Researcher: The starting design is a nanobody against a KTSC domain-containing protein from a Saprospiraceae bacterium.

Target: MRHIGNIPHKNLVINVFKNDNKYILKVEIGPFEQVYKFLESDKIKGFQDIENLVNLEFTDSAFAIFDKMNAEYKKLII

Starting nanobody: QVQLVESGGGLVQAGGSLRLSCAASGITFDNFEMAWYRQDPGKQRALVARILISGSTTYDDSVKGRFTISRDNAKNTVHLQMNSLKPEDTAVYYCNAHDLETQREYWGQGTQVTVSS

In silico complex, binder last:
């Protein structure tokens, strides 16, 4: 798995990797990580294509998912 | 040292409005989910409104359309605009900050809101 770029964000750690014919988008905050895997295609050919997917709507949704993860995490570590 | 200080509570007539403010020091709001909770006498604190890092908001059903949560990250403040107040809104209101990166949670001292009929 090869690191091909970082997408700057003030709150999230966002990195893109390539493994064979897949692009891997990792979005992290604290103890939580979301991983999105994209097959190489006419639409997804490089880092720029993944970067274009990471817009405000995507990051808002990522935070909403992390909020739910955090709620479950709190139950586990009481 | 992180501190949250609420202000803007007080006595108001039913149908009136109040604007609660929460000022934070010792943190920057970049990684924080902010919320307002209320506590009735003898009860546990209950969520009133939450605002995510992105600015997305959620509200308890009983306050939708009457209360608005907002944040100003540049000033490290969170507000709760409380309109069309009812006697049932009488409670101590607490500012809450949750740091998703470190999992630390902080509470203010609370501010009393009293709505008379």
């Amino acid at each position: 798995m090869r690191h091909i770029g970082n997408i700057p964000h003030k709150n999230l750690v966002i990195n893109v990797f390539k493994n064979d014919n897949k692009y891997i988008l990792k979005v992290e905050i604290g103890p939580f990580e979301q991983v999105y895997k994209f097959l190489e295609s006419d639409k997804i050919k490089g880092f720029q294509d993944i970067e274009n997917l990471v817009n405000l709507e995507f990051t808002d949704s990522a935070f909403a998912i992390f909020d739910k993860m955090n709620a479950e995490y709190k139950k586990l570590i009481i | 040292q992180v501190q949250l200080v609420e202000s803007g509570g007080g006595l108001v007539q039913a149908g009136g409005s109040l604007r609660l403010s929460c000022a934070a020091s010792g943190i920057t709001f970049d990684n924080f989910e902010m919320a307002w909770y209320r506590q009735d006498p003898g009860k546990q604190r209950a969520l009133v409104a939450r605002i995510l890092i992105s600015g997305s908001t959620t509200y308890d059903d009983s306050v939708k359309g009457r209360f608005t949560i907002s944040r100003d990250n540049a000033k490290n403040t969170v507000h709760l605009q409380m309109n069309s107040l009812k006697p049932e809104d009488t409670a101590v209101y607490y500012c809450n900050a949750h740091d998703l990166e470190t999992q630390r949670e902080y509470w203010g001292q609370g501010t009393q809101v009293t709505v008379s009929s």

How does it sit?

Modeller: The structures and outcomes are all model predictions, so experiments might show something different. Numbering runs sequentially along each chain, with no antibody scheme.

In CDR1, Asp30 and Asn31 hydrogen-bond to target loop residue Asn11, while Glu33 lies near the like-charged target Asp67. In CDR2, Leu52, Ile53 and Ser54 rest against target Asp67, Phe63 and Asp60 respectively. In CDR3, His98 and Gln103 hydrogen-bond to Asn70 on the target's helix, Leu100 leans on target Ile29, and Glu105 forms a salt bridge with target Lys74.

Researcher: What does Leu100 to Ser do in the nanobody's CDR3?

Modeller: It ranks lower than the start, which remains the running best. Leucine covers Ile29 on a target strand, and small, polar serine probably cannot replace that hydrophobic contact. The variant has no reliable pose, so its own contacts are unknown.

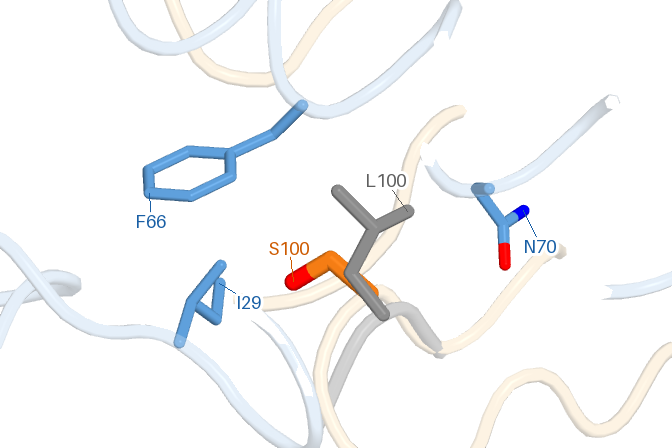
Leu100 to Ser, overlaid on the earlier pose near target Ile29, Phe66 and Asn70, with the old side chain gray, the new one orange and target residues blue. These views use one predicted model apiece and draw its polar contacts as dashes; the discussion ignores those that don't recur across predictions.

Researcher: And Leu52 to Ile, Ser54 to Ala and Leu100 to Asn together?

Modeller: That design is less likely to bind, by the model, and is dropped. The original residues touch target Asp67, Asp60 and Ile29 respectively, but the variant cannot be placed with confidence. No single change can be blamed.

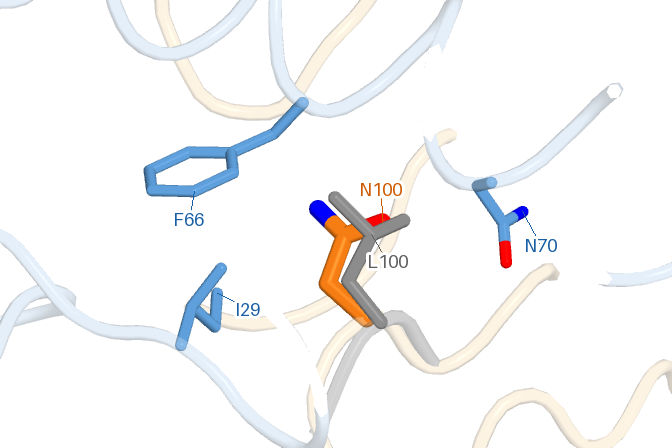
Leu100 to Asn, overlaid on the earlier pose near target Ile29, Phe66 and Asn70.

Researcher: How does His98 to Trp fare in CDR3?

Modeller: It ranks far higher and becomes the running best. Histidine hydrogen-bonds to target Asn70 and touches Lys74. Tryptophan gives up that bond but lies against both Lys74 and Ile77, and its broad ring plausibly covers more nonpolar helix surface. Elsewhere, the nanobody's Asn31 reaches target Ile29, Ser54 meets Ala64, and the Ile53 backbone bonds to Asp67. The close approach of binder Glu33 to that aspartate also disappears.

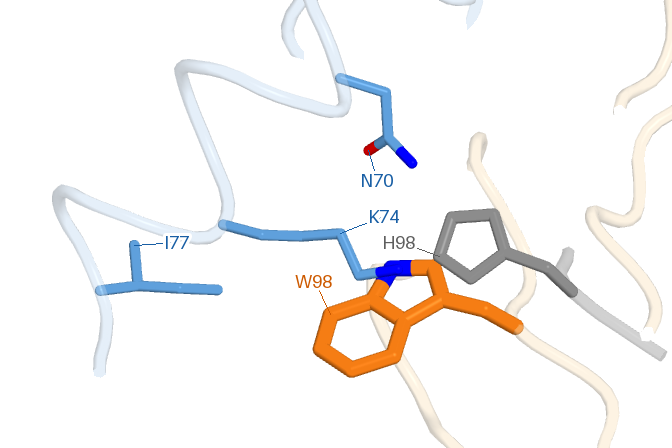
His98 to Trp, with target Asn70, Lys74 and Ile77.

Researcher: What about Glu101 to Arg, in the same loop?

Modeller: This is predicted to be beneficial, and it is carried forward. Either side chain only grazes target Ile29, Gly30 and Pro31, and binder Asn31 loses its contact with Ile29. The charge reversal may matter at longer range, but the contacts do not explain the gain.

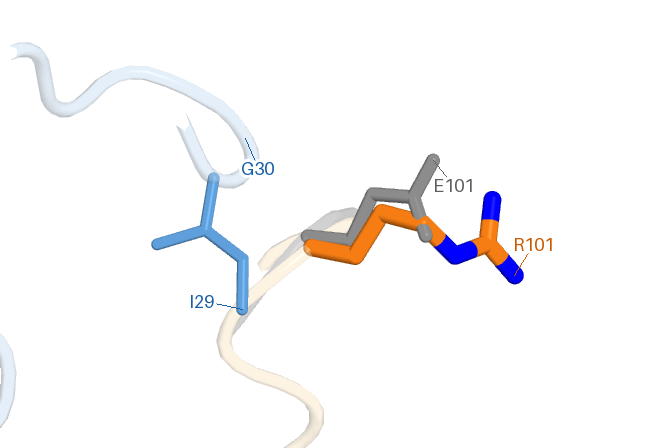
Glu101 to Arg, with target Ile29 and Gly30.

Researcher: What happens with Asp30 to Ser in CDR1?

Modeller: It is expected to hurt, so aspartate stays. In the running best, Asp30 forms a salt bridge with target Lys10 and a hydrogen bond with Asn11. Serine keeps the hydrogen bond only, which suggests that the negative charge is what counts here.

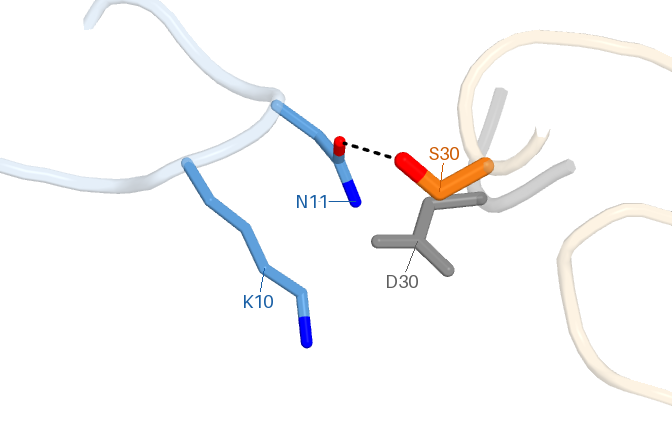
Asp30 to Ser, with target Lys10 and Asn11.

Researcher: And Ile53 to Tyr in CDR2?

Modeller: The design ranks far lower and is set aside. Tyrosine still touches target Phe63 and adds a hydrogen bond to Asn11, but the backbone bond to Asp67 goes. Binder Asp30, Ser54 and Leu100 also lose contacts with target Asn11, Ala64 and Phe66 respectively. The ring seems too bulky to fit without disturbing all three loops.

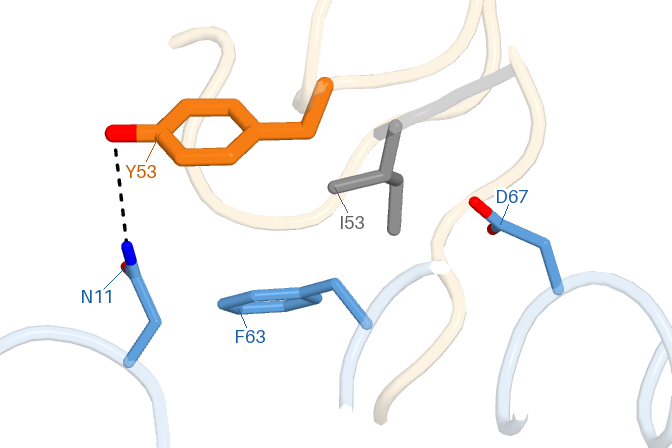
Ile53 to Tyr, with target Asn11, Phe63 and Asp67.

Researcher: What does Leu52 to Gly do next door?

Modeller: By the model, it makes the nanobody more likely to bind, giving a new running best. Leucine presses against target Asp67, whereas glycine hardly reaches it. Binder Ser54 gains contact with target Phe63, and binder Arg50 is no longer close to the like-charged target Lys74 in this pose. Removing a greasy side chain from beside a carboxylate may let the loop settle more comfortably.

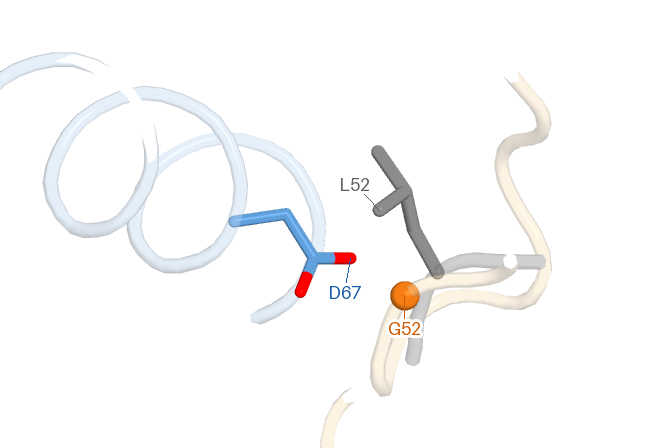
Leu52 to Gly, with target Asp67.

Researcher: How does Ile53 to Gln compare?

Modeller: It ranks lower, and isoleucine is retained. Both residues touch target Phe63 and bond to Asp67 through the backbone, so the contacts alone do not account for it. A polar amide is probably a poorer neighbour for the phenyl ring than a branched hydrocarbon.

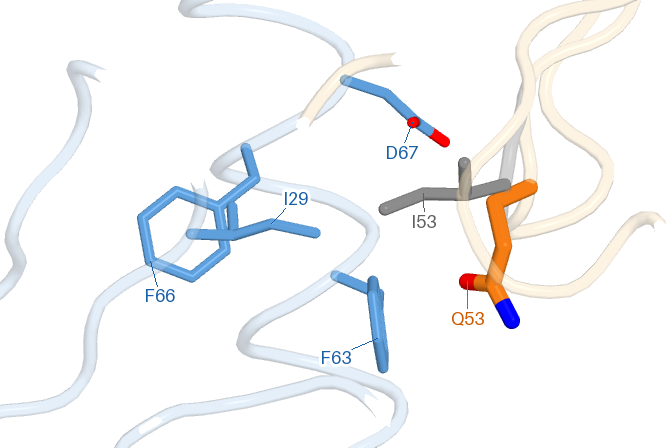
Ile53 to Gln, with target Ile29, Phe63, Phe66 and Asp67.

Researcher: This round combines Glu33 to Leu in CDR1 with Gly52 to Asn and Ser56 to Arg in CDR2. What is the result?

Modeller: The set is predicted to be strongly deleterious and is discarded. Leu33 forfeits glutamate's salt bridge with target Lys74. Positions 52 and 56, previously only brushing the target, both engage it: Asn52 hydrogen-bonds to Asp67, and Arg56 pairs with Asp60 and touches Ala64. Yet binder Ile53 and Ser54 lose their backbone bonds to target Asp67. The new polar contacts apparently fail to repay the losses, though the three changes cannot be separated.

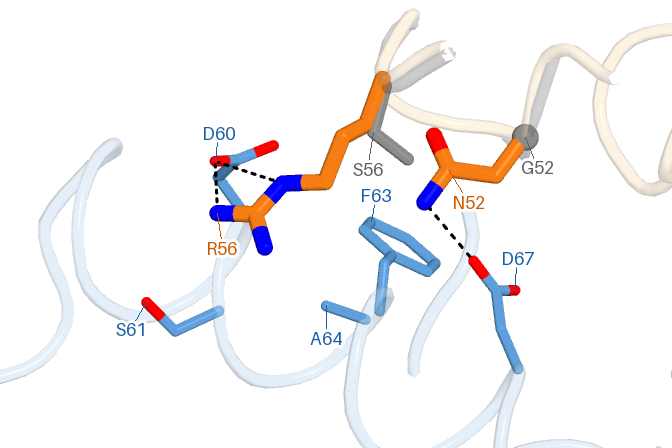
Ser56 to Arg and Gly52 to Asn, with the old binder overlaid on the new pose near target Asp60, Ser61, Phe63, Ala64 and Asp67.

Researcher: What about Asp30 to Glu, Asn31 to Val and Phe32 to Asn, all in CDR1?

Modeller: Together they are expected to help, and all three enter the running best. Glu30 preserves the salt bridge with target Lys10. Val31 nestles against target Asn11 and Ile29, which asparagine only skims. Position 32 has no lasting target contact before or after. Valine's closer fit is a plausible explanation, but no variant isolates it.

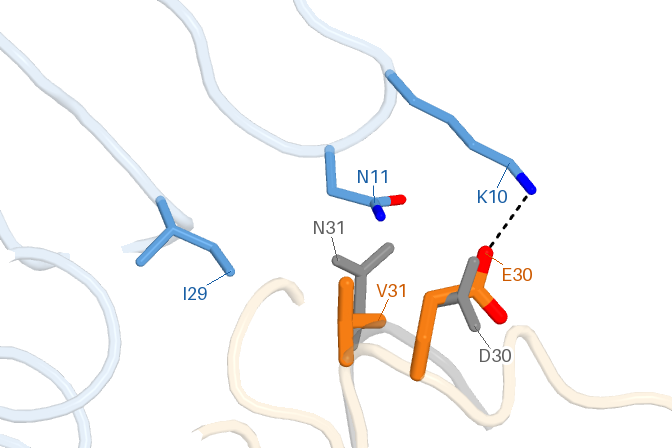
Asp30 to Glu and Asn31 to Val, with target Lys10, Asn11 and Ile29.

Researcher: And Gln103 to Leu in CDR3?

Modeller: That is predicted to be neutral, so glutamine stays. Leucine keeps the contacts with target Pro31 and Tyr73 but cannot hydrogen-bond to Asn70. Binder Glu33 and Trp98 bond to that asparagine instead, which may compensate.

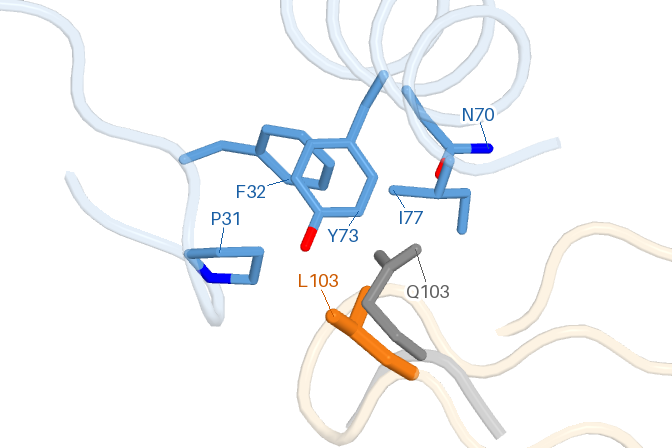
Gln103 to Leu, with target Pro31, Phe32, Asn70, Tyr73 and Ile77.

Researcher: What does Ile53 to Phe do?

Modeller: The nanobody is much less likely to bind, by the model, and the change is rejected. Phenylalanine keeps the backbone bond to target Asp67 but leaves Phe63 to lie against Asp67 and Asn70. Binder Ser54 loses target Phe63, Leu100 loses Phe66, and Gln103 loses its bond to Asn70, although Arg50 gains a salt bridge with Asp67. As with tyrosine, a large ring appears to unsettle the surrounding interface.

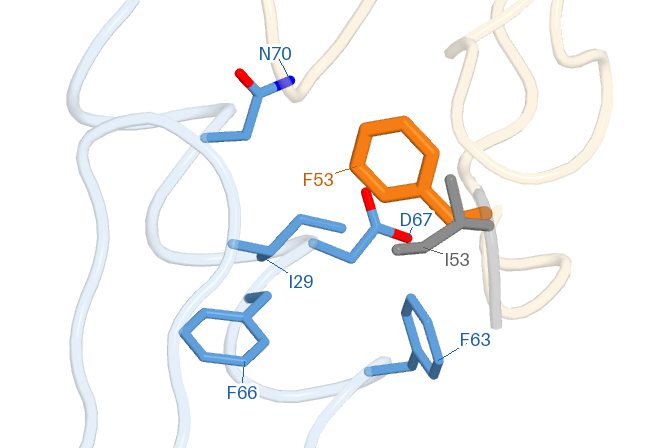
Ile53 to Phe, with target Ile29, Phe63, Phe66, Asp67 and Asn70.

Researcher: How about Arg50 to Glu in CDR2?

Modeller: It ranks about the same and is not adopted. In the running best, Arg50 is again near the positive target Lys74. Glutamate removes that like-charge pairing but scarcely touches the lysine and forms no salt bridge. The repulsion probably costs little.

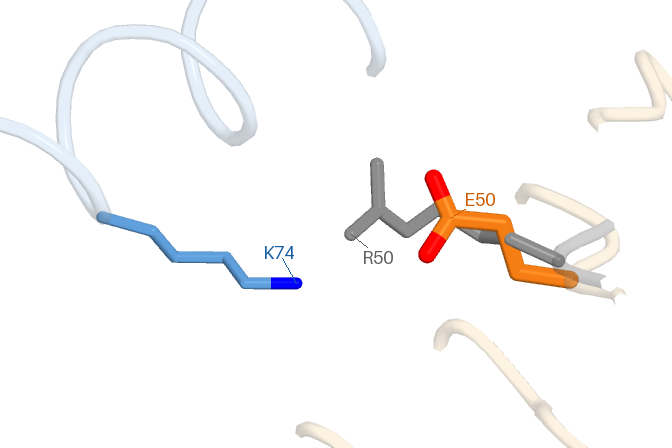
Arg50 to Glu, with target Lys74.

Researcher: And Ile53 to Val?

Modeller: The prediction is essentially unchanged, and isoleucine remains. Valine preserves both the contact with target Phe63 and the backbone bond to Asp67. Set beside glutamine and the aromatics, this suggests a site suited to a compact, branched, nonpolar side chain.

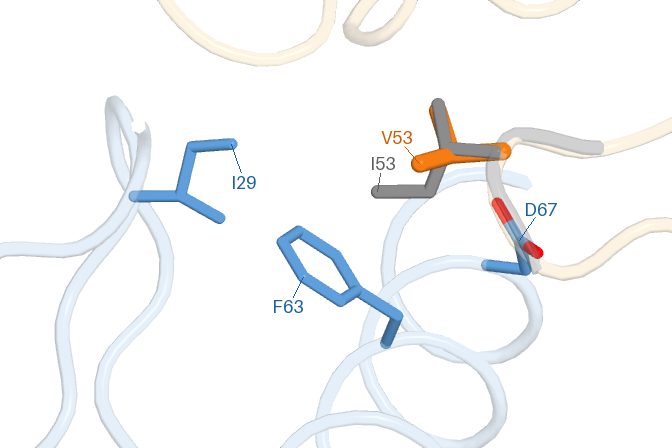
Ile53 to Val, with target Ile29, Phe63 and Asp67.

Researcher: What comes of Ser54 to Pro, one position along?

Modeller: It is expected to hurt and is left out. Serine sits against target Phe63 and Ala64 and hydrogen-bonds to Asp67 through both backbone and side chain. Proline keeps the nonpolar contacts but has neither a backbone NH nor a hydroxyl to offer. Losing that hold on the aspartate is the likely cost.

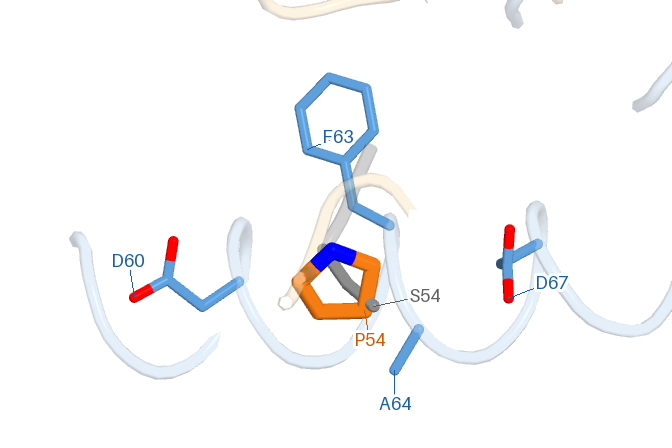
Ser54 to Pro, with target Asp60, Phe63, Ala64 and Asp67.

Researcher: What about Ser54 to Asn, Leu100 to Met and Arg101 to Ile in one round?

Modeller: The combination ranks lower, leaving the running best as it is. Met100 adds target Ile29 and Phe32 to leucine's contacts with Phe66 and Asn70, and Ile101 lies more closely against Ile29 and Gly30 than arginine does. However, Asn54 loses serine's bonds to target Asp67, and binder Val31 parts from Ile29. Those losses may outweigh the extra packing, but the blame cannot be assigned to one change.

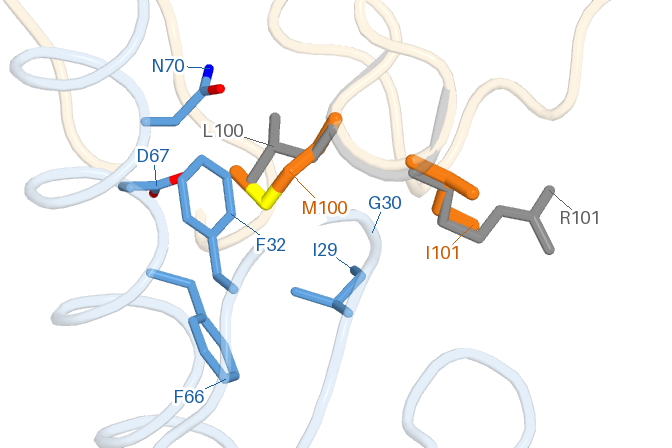
Leu100 to Met and Arg101 to Ile, with target Ile29, Gly30, Phe32, Phe66, Asp67 and Asn70.

Researcher: And Ser54 to Trp?

Modeller: That is predicted to be highly deleterious, so serine stays. Tryptophan spreads over target Asp60, Phe63, Ala64 and Asp67 and keeps the backbone bond, but the side-chain bond to Asp67 is gone. Binder Leu100 also loses target Phe66. The bulk may shift the nanobody, adding to the cost of the missing hydroxyl.

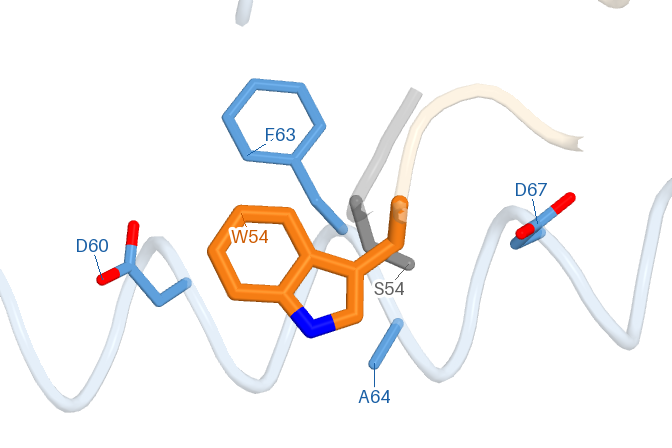
Ser54 to Trp, with target Asp60, Phe63, Ala64 and Asp67.

Researcher: What does Leu100 to Asn do by itself?

Modeller: It makes binding less likely, by the model, and is not kept. Leucine touches target Phe66 and Asn70, while asparagine retains only Asn70. A new bond from binder Ser56 to target Asp67 does not rescue it. Like serine earlier, a polar residue seems ill suited to this hydrophobic patch.

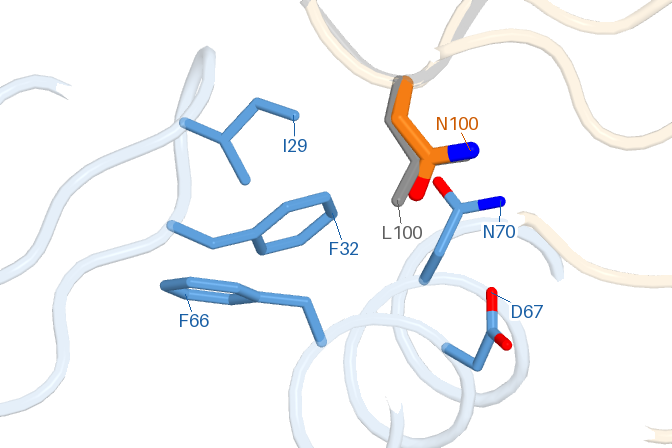
Leu100 to Asn, with target Ile29, Phe32, Phe66, Asp67 and Asn70.

Researcher: Which design is best overall?

Modeller: The one carrying Asp30 to Glu, Asn31 to Val, Phe32 to Asn, Leu52 to Gly, His98 to Trp and Glu101 to Arg. It ranks far higher than the start, and its interface is confidently predicted.

Final nanobody: QVQLVESGGGLVQAGGSLRLSCAASGITFEVNEMAWYRQDPGKQRALVARIGISGSTTYDDSVKGRFTISRDNAKNTVHLQMNSLKPEDTAVYYCNAWDLRTQREYWGQGTQVTVSS

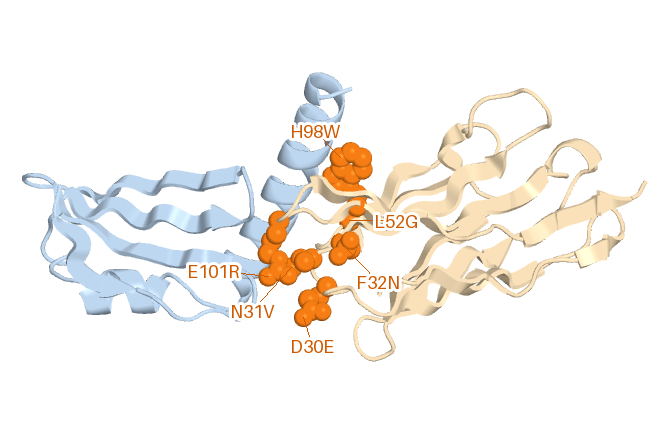
The whole final complex, with the target pale blue, the binder pale orange and side chains that differ from the start as orange spheres.

Researcher: So what does this target want from a binder?

Modeller: The predictions favor nonpolar cover along its helix: tryptophan at binder position 98 against target Lys74 and Ile77, leucine at 100 against Phe66, and isoleucine or valine at 53 beside Phe63. They also favor serine at 54, bonding to target Asp67, glycine over leucine at 52, and an acidic residue at 30 facing target Lys10.

Arginine is preferred to glutamate at binder position 101, for unclear reasons. Val31 and Glu33's salt bridge with target Lys74 belong to the best design, but their support comes only from combined changes. Positions 50 and 103 tolerate the alternatives tried.

The predictions argue against large rings at binder positions 53 and 54, polar side chains at 53 and 100, and extra contacts gained at the expense of CDR2's hydrogen bonds to target Asp67.